The target is UPF0200 protein ENX13_07415, from Archaea: MTEEEKVRLILLTGMPGSGKEEFLKICMNRGLRILRMGDFVRSEAVSRGLELTDENVGSLAQSMRESEGFDYWAKKTVEALDDRITLVDGVRGRAEVAFFRRAVKGRIVVVAVHASPMTRYQRLLARARSDAPRSWEEFERRDQRELRWGLGDVIARADYIIPNEGSLEDLRKRVEAVLDEIIR

The starting design is a 70-residue minibinder: MTEKDKIILDKLDKFEKSLIQLFKEAQEMKEKGEISKETFKFLFEEVILTSNTIFSIFKKKLKKELKKAE

This is the structural model for those sequences.
Amino acid sequence: MTEEEKVRLILLTGMPGSGKEEFLKICMNRGLRILRMGDFVRSEAVSRGLELTDENVGSLAQSMRESEGFDYWAKKTVEALDDRITLVDGVRGRAEVAFFRRAVKGRIVVVAVHASPMTRYQRLLARARSDAPRSWEEFERRDQRELRWGLGDVIARADYIIPNEGSLEDLRKRVEAVLDEIIR
Amino acid sequence: MTEKDKIILDKLDKFEKSLIQLFKEAQEMKEKGEISKETFKFLFEEVILTSNTIFSIFKKKLKKELKKAE
């Protein structure tokens, strides 16, 4: 298999509550390297002495996109890559995907995990985390924020879309099949 | 790069591998009911994945600094 045919990066995306976590767990069990783009934002916030609140992290992410370019966080992610097959979680925009394709030699595959809004809402509520939406209206506002960043465009153009409306076992089987095809 | 630099980088590689082992052990404990699904999720998302990304950032920075000293 030539270098161009071997997978180099797997870019994982999906709306909040879609169930991307099972994809990450299976990749971790396979020994794949995982980097999360949001952690690059948090790392930069710490280096600037910012408290790690949703407001501060979100404001920093946006301000760097506006001042340095919408591919800024993708650039930071590429700087941390090594020669291993790497899954990058949290890709949100066309500019980021385009940067990865320009900067990284080898095959890049975009995978989206998808679930309907009601399913995602109920899953976020069931988590009982402090960041759970307080209402359907807050959930929709968060979705619109993600869509304004370009997340819908990345999902619509994904190489693989994995539906997650059924059982955890069904999701796991779909994820394994996709990974077997990508990594073969 | 000096021989001591290579030892430090090797130790950092071993630490990174220990995160994978922590994940596998926590996953096994969750499957046996020894920890809750919520505890496992916190360990995976907030401890293991965050540490893996942050460590990758700092490891690359360290390699750059070690090369500048040559």

The binder's two helices lie across a target site that includes a helix bearing Glu21, Lys25, Met28 and Asn29, a strand from Arg33 to Arg36, and a helix bearing Asp39 and Phe40. Every structure and binding outcome here comes from computation, with nothing measured. Each candidate makes substitutions in the parent sequence, the best binder so far, and is compared with it.

## Candidate 1

Q: What does Q27D+K41R do?

A: Predicted affinity is essentially unchanged, so the parent stays. Binder Asp27 loses glutamine's hydrogen bond to target Asn29, while Arg41, like lysine, sits near the target's similarly charged Arg127 and Arg129.

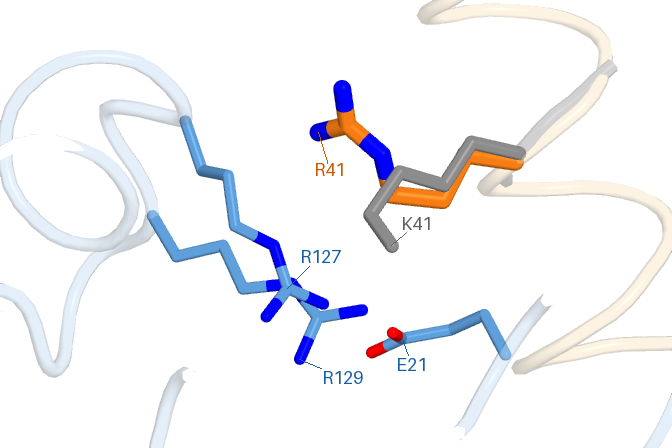
K41R near target Glu21, Arg127 and Arg129, with the old side chain gray, the new one orange and target residues blue. The close-ups each come from a single predicted structure, whose polar contacts are dashed; the text counts only contacts that most of the models share.

## Candidate 2

Q: How does K24F+K60Q fare?

A: Predicted binding is stronger, and this becomes the parent. Both lysines only grazed the target. Now binder Phe24 rests against target Asn29, and Gln60 against target Glu79 and Ala80. Closer packing may explain the gain, though neither substitution is isolated.

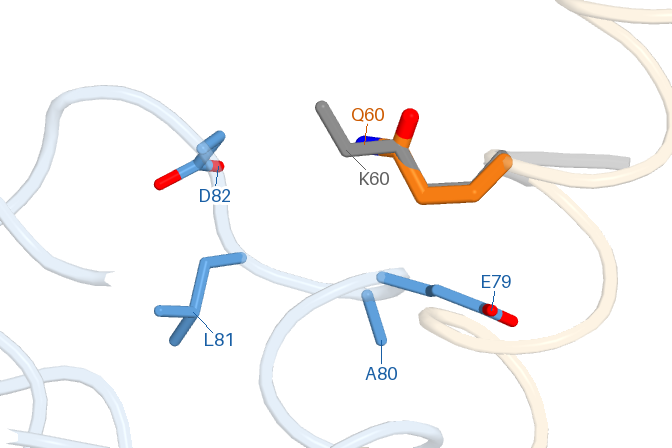
K60Q beside target Glu79, Ala80, Leu81 and Asp82.

## Candidate 3

Q: What happens with L49Y?

A: Predicted affinity is far lower, and it is discarded. Binder Leu49 nestles against Ile34 and Arg36 on the target strand, whereas the tyrosine version has no reliable placement. The ring is probably too large for this spot.

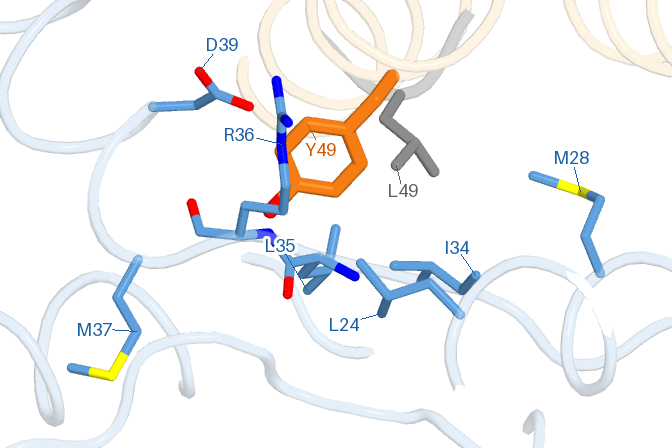
L49Y overlaid on the parent's pose, with target Met28, Ile34 and Arg36.

## Candidate 4

Q: And Q27Y?

A: It is predicted to weaken binding greatly and is dropped. Binder Tyr27 gives up the hydrogen bond to target Asn29 and finds no lasting replacement. Asp27 lost that bond without evident cost, so the contacts alone do not explain this.

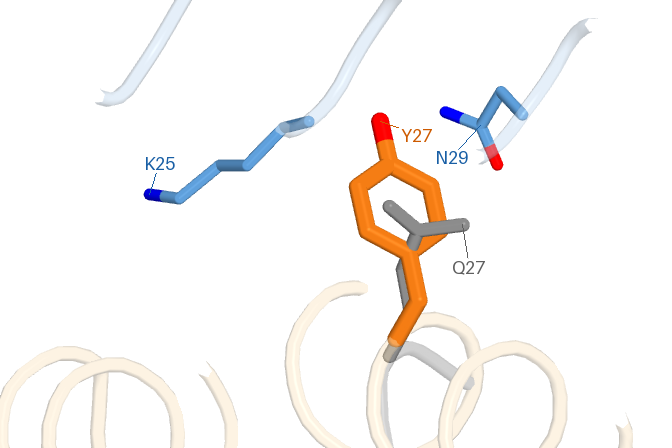
Q27Y near target Lys25 and Asn29.

## Candidate 5

Q: What comes of L49Q+Q60N?

A: Predicted binding is much weaker, so the parent stands. The complex cannot be modelled with confidence. Putting a polar amide where binder Leu49 meets target Ile34 is a plausible cause, although position 60 also changes.

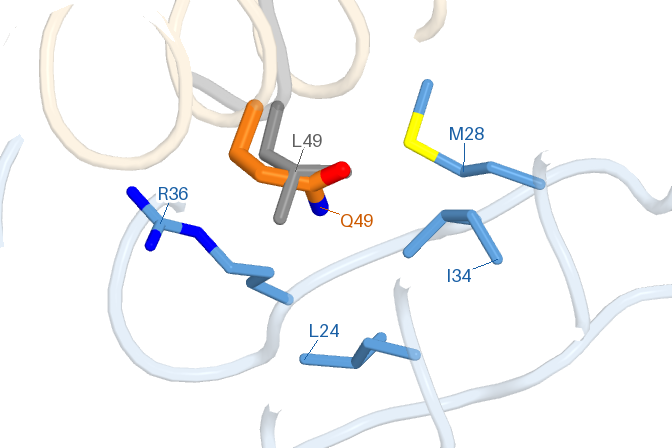
L49Q among target Leu24, Met28, Ile34 and Arg36.

## Candidate 6

Q: What is the effect of S56A?

A: Predicted affinity is higher, and the substitution is kept. Binder Ser56 hydrogen-bonded to target Arg33, while alanine just brushes target Arg33, Leu35 and Ala80. The contacts offer no clear reason, but alanine's preference for helices may help.

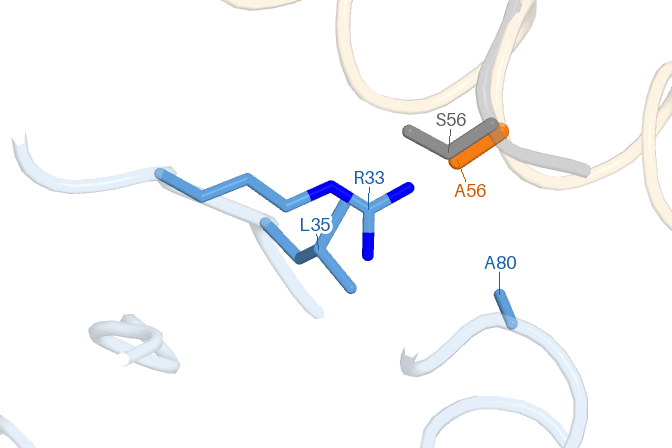
S56A beside target Arg33, Leu35 and Ala80.

## Candidate 7

Q: Where does Q27H+L49W lead?

A: To far lower predicted affinity, and both are set aside. No dependable binding arrangement emerges. Tryptophan may crowd target Ile34 and Arg36, as suspected for tyrosine, but binder His27 could also contribute.

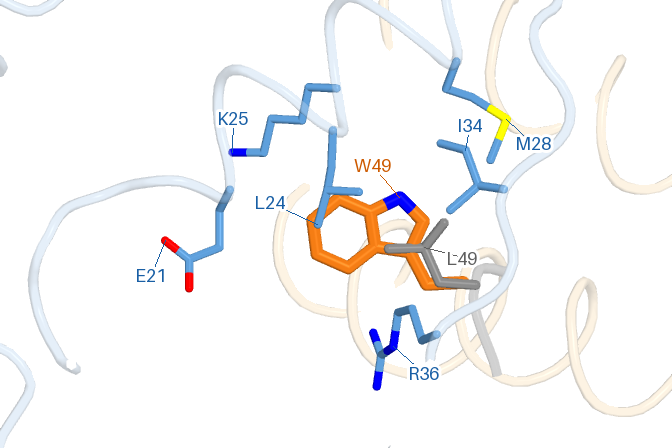
L49W among target Leu24, Met28, Ile34 and Arg36.

## Candidate 8

Q: How about E16K+E45D?

A: The pair is predicted to weaken binding sharply and is rejected. The binder's position becomes uncertain. Its Glu16 formed a salt bridge with target Arg84, which lysine would repel, while Asp45 keeps a negative charge where glutamate neighbored target Glu21. Either could matter.

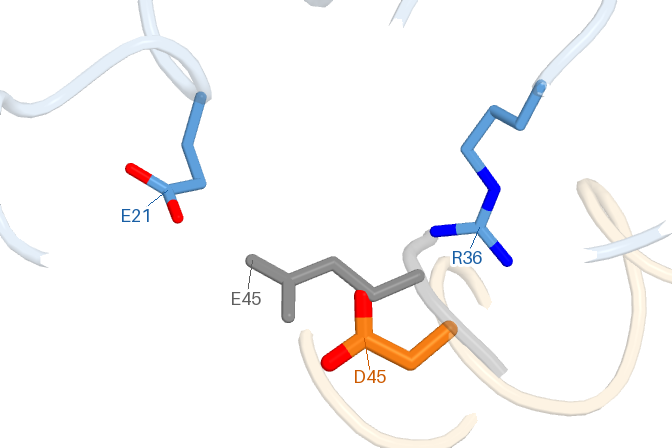
E45D overlaid on the parent's pose, with target Glu21 and Arg36.

## Candidate 9

Q: What does T53E+I54N change?

A: Predicted binding is far weaker, leaving the parent in place. Binder Thr53 hydrogen-bonds to the backbone of target Arg36 and touches target Asp39 and Phe40, while binder Ile54 leans on target Ser43. The variant has no trustworthy pose, perhaps because glutamate brings like charge toward Asp39.

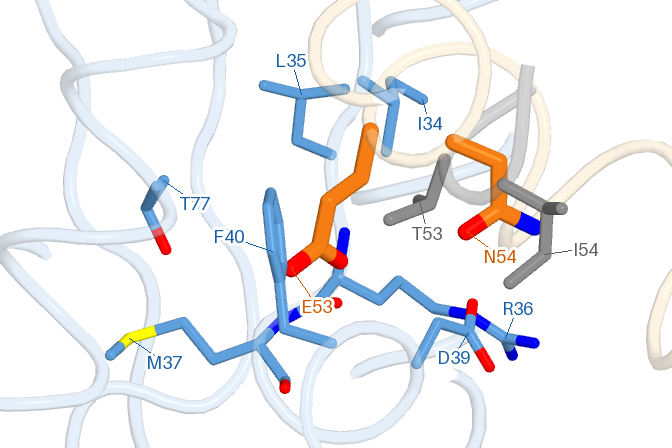
T53E+I54N overlaid on the parent's pose, with target Arg36, Asp39 and Phe40.

## Candidate 10

Q: What follows from E45M+I57Y?

A: This pair is predicted to strengthen binding and is carried forward. Binder Met45 removes a negative charge beside target Glu21, packs against Glu21 and Leu24, and retains the backbone hydrogen bond to target Arg36.

Binder Ile57 lay against target Phe40. Tyrosine keeps that contact, reaches target Lys76, Glu79 and Ala80, and hydrogen-bonds to Lys76 and Glu79. Both changes look chemically suitable, but their shares cannot be separated.

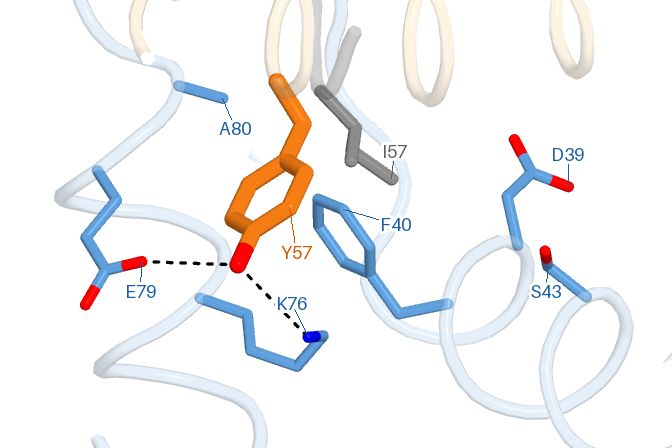
I57Y among target Phe40, Lys76, Glu79 and Ala80.

## Candidate 11

Q: What does M45T do?

A: Predicted affinity is about level, and methionine stays. Binder Thr45 loses touch with target Leu24 but keeps the Glu21 packing and the backbone bond to Arg36. A long side chain seems unnecessary here.

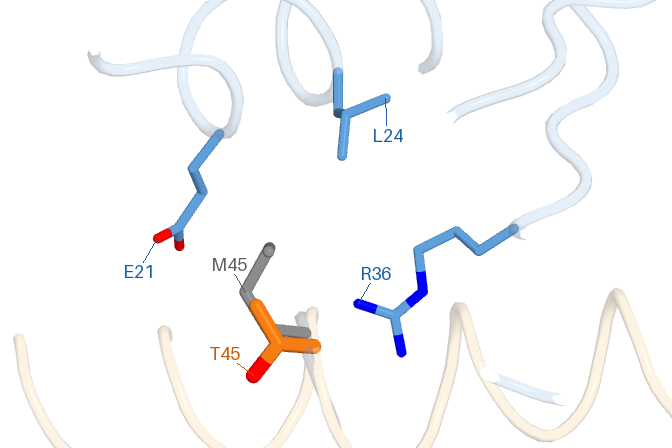
M45T beside target Glu21, Leu24 and Arg36.

## Candidate 12

Q: How does E16D+F24L+K30A compare?

A: Predicted binding is weaker, so none is retained. In the parent, binder Glu16 now pairs with both target Arg33 and Arg84, but the shorter aspartate reaches only Arg84. Binder Leu24 scarcely meets target Asn29, and binder Thr50 and Thr53 lose hydrogen bonds to target Asp39. These losses may outweigh Ala30 removing a positive charge near target Lys25.

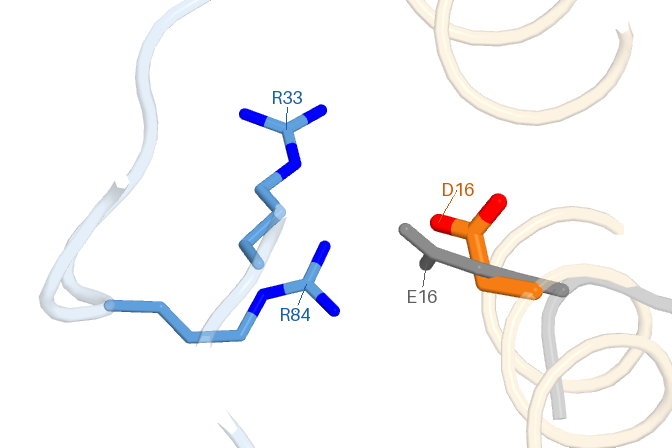
E16D near target Arg33 and Arg84.

## Candidate 13

Q: What about Q60N alone?

A: There is no real change in predicted binding, and Gln60 remains. Binder Asn60 still touches target Ala80 and adds hydrogen bonds to the backbone of target Glu79, Ala80 and Leu81, while binder Tyr57 loses its Ala80 contact. This tolerance points to L49Q as the likelier problem in candidate 5.

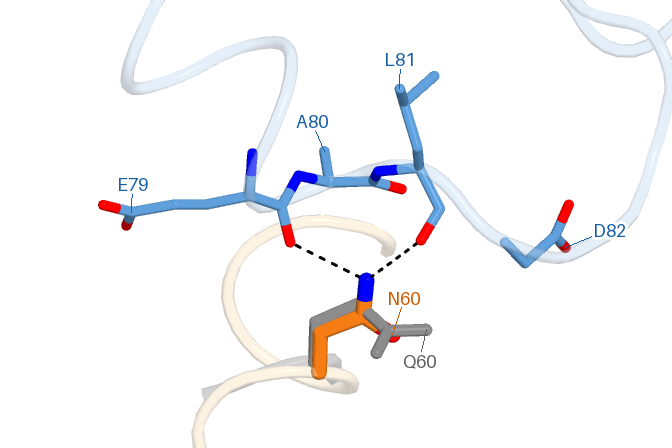
Q60N beside target Glu79, Ala80, Leu81 and Asp82.

## Candidate 14

Q: What happens with M45R+A56M?

A: Predicted affinity is much lower, and the parent is kept. The binder no longer docks convincingly. Its Arg45 would put positive charge near target Arg36, and its Met56 may crowd target Arg33, Leu35 and Ala80. The two possibilities remain entangled.

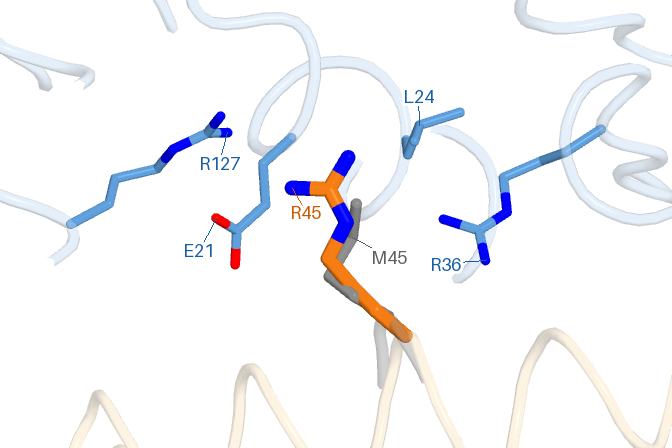
M45R overlaid on the parent's pose, with target Glu21, Leu24, Arg36 and Arg127.

## Candidate 15

Q: How does F23V+I48M+T53W fare?

A: The trio is predicted to weaken binding severely and is discarded, with no credible pose. Valine shrinks binder Phe23, which covers target Lys25, Met28 and Asn29. Tryptophan replaces Thr53's small hydroxyl-bearing side chain beside target Arg36 and Asp39. Both are plausible causes, while binder Ile48 only skimmed target Met28.

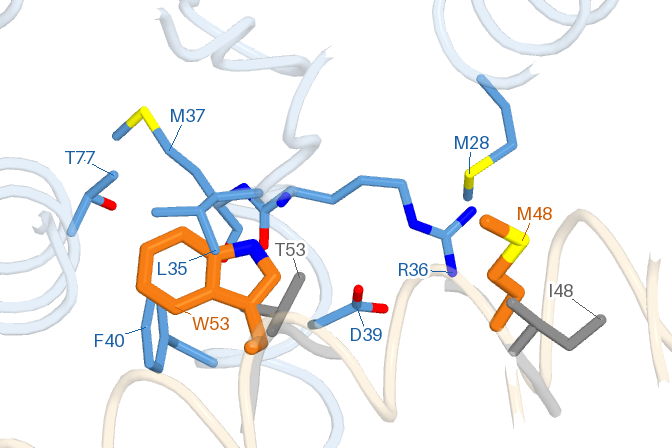
T53W and I48M overlaid on the parent's pose, with target Met28, Arg36, Asp39 and Phe40.

## Candidate 16

Q: What comes of K41E+T50P+F55Q?

A: Predicted affinity is higher, and all three are adopted. Binder Lys41 paired with target Glu21 but sat near target Arg127. Glutamate instead forms a salt bridge with target Lys25, though it lies near target Glu22. Binder Pro50 keeps threonine's packing against target Asp39 without its hydrogen bonds to Arg36 and Asp39. Gln55 lightly touches target Arg33, where phenylalanine had no stable contact. These trades do not clearly explain the gain.

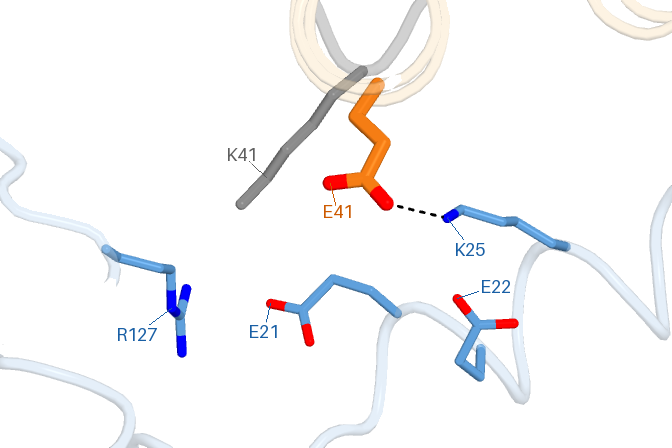
K41E near target Glu21, Glu22, Lys25 and Arg127.

## The resulting design

Candidate 16 is the overall best, with far stronger predicted binding than the start and a confidently modelled interface. It carries K24F+K41E+E45M+T50P+F55Q+S56A+I57Y+K60Q.

Its sequence is: MTEKDKIILDKLDKFEKSLIQLFFEAQEMKEKGEISKETFEFLFMEVILPSNTIQAYFKQKLKKELKKAE

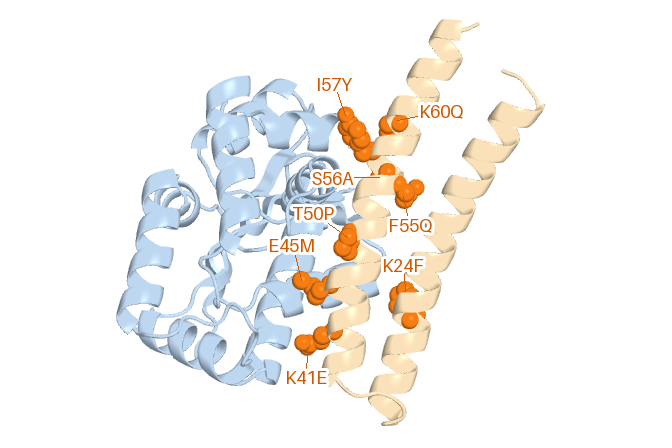
The final complex, target pale blue and binder pale orange, with side chains that differ from the start as orange spheres.

## What this target wants

The predictions favor a compact center along the target strand: binder Leu49 against target Ile34 and Arg36, Thr53 bonding to target Arg36 and Asp39, and alanine at binder position 56. Uncharged methionine or threonine suits position 45, beside target Glu21.

Around that center, the favored design uses aromatic side chains. Binder Phe23, Phe24, Phe40 and Phe44 cover the target helix from Leu24 to Asn29, and Tyr57 spans target Phe40, Lys76 and Glu79. Binder Glu16 and Glu41 complement the target's Arg33, Arg84 and Lys25, and either glutamine or asparagine serves at binder position 60.

The predictions most clearly disfavor tyrosine at binder positions 27 and 49. Glutamine or tryptophan at 49, glutamate or tryptophan at 53, lysine at 16, aspartate or arginine at 45, and methionine at 56 also look risky, though each appears only alongside other substitutions.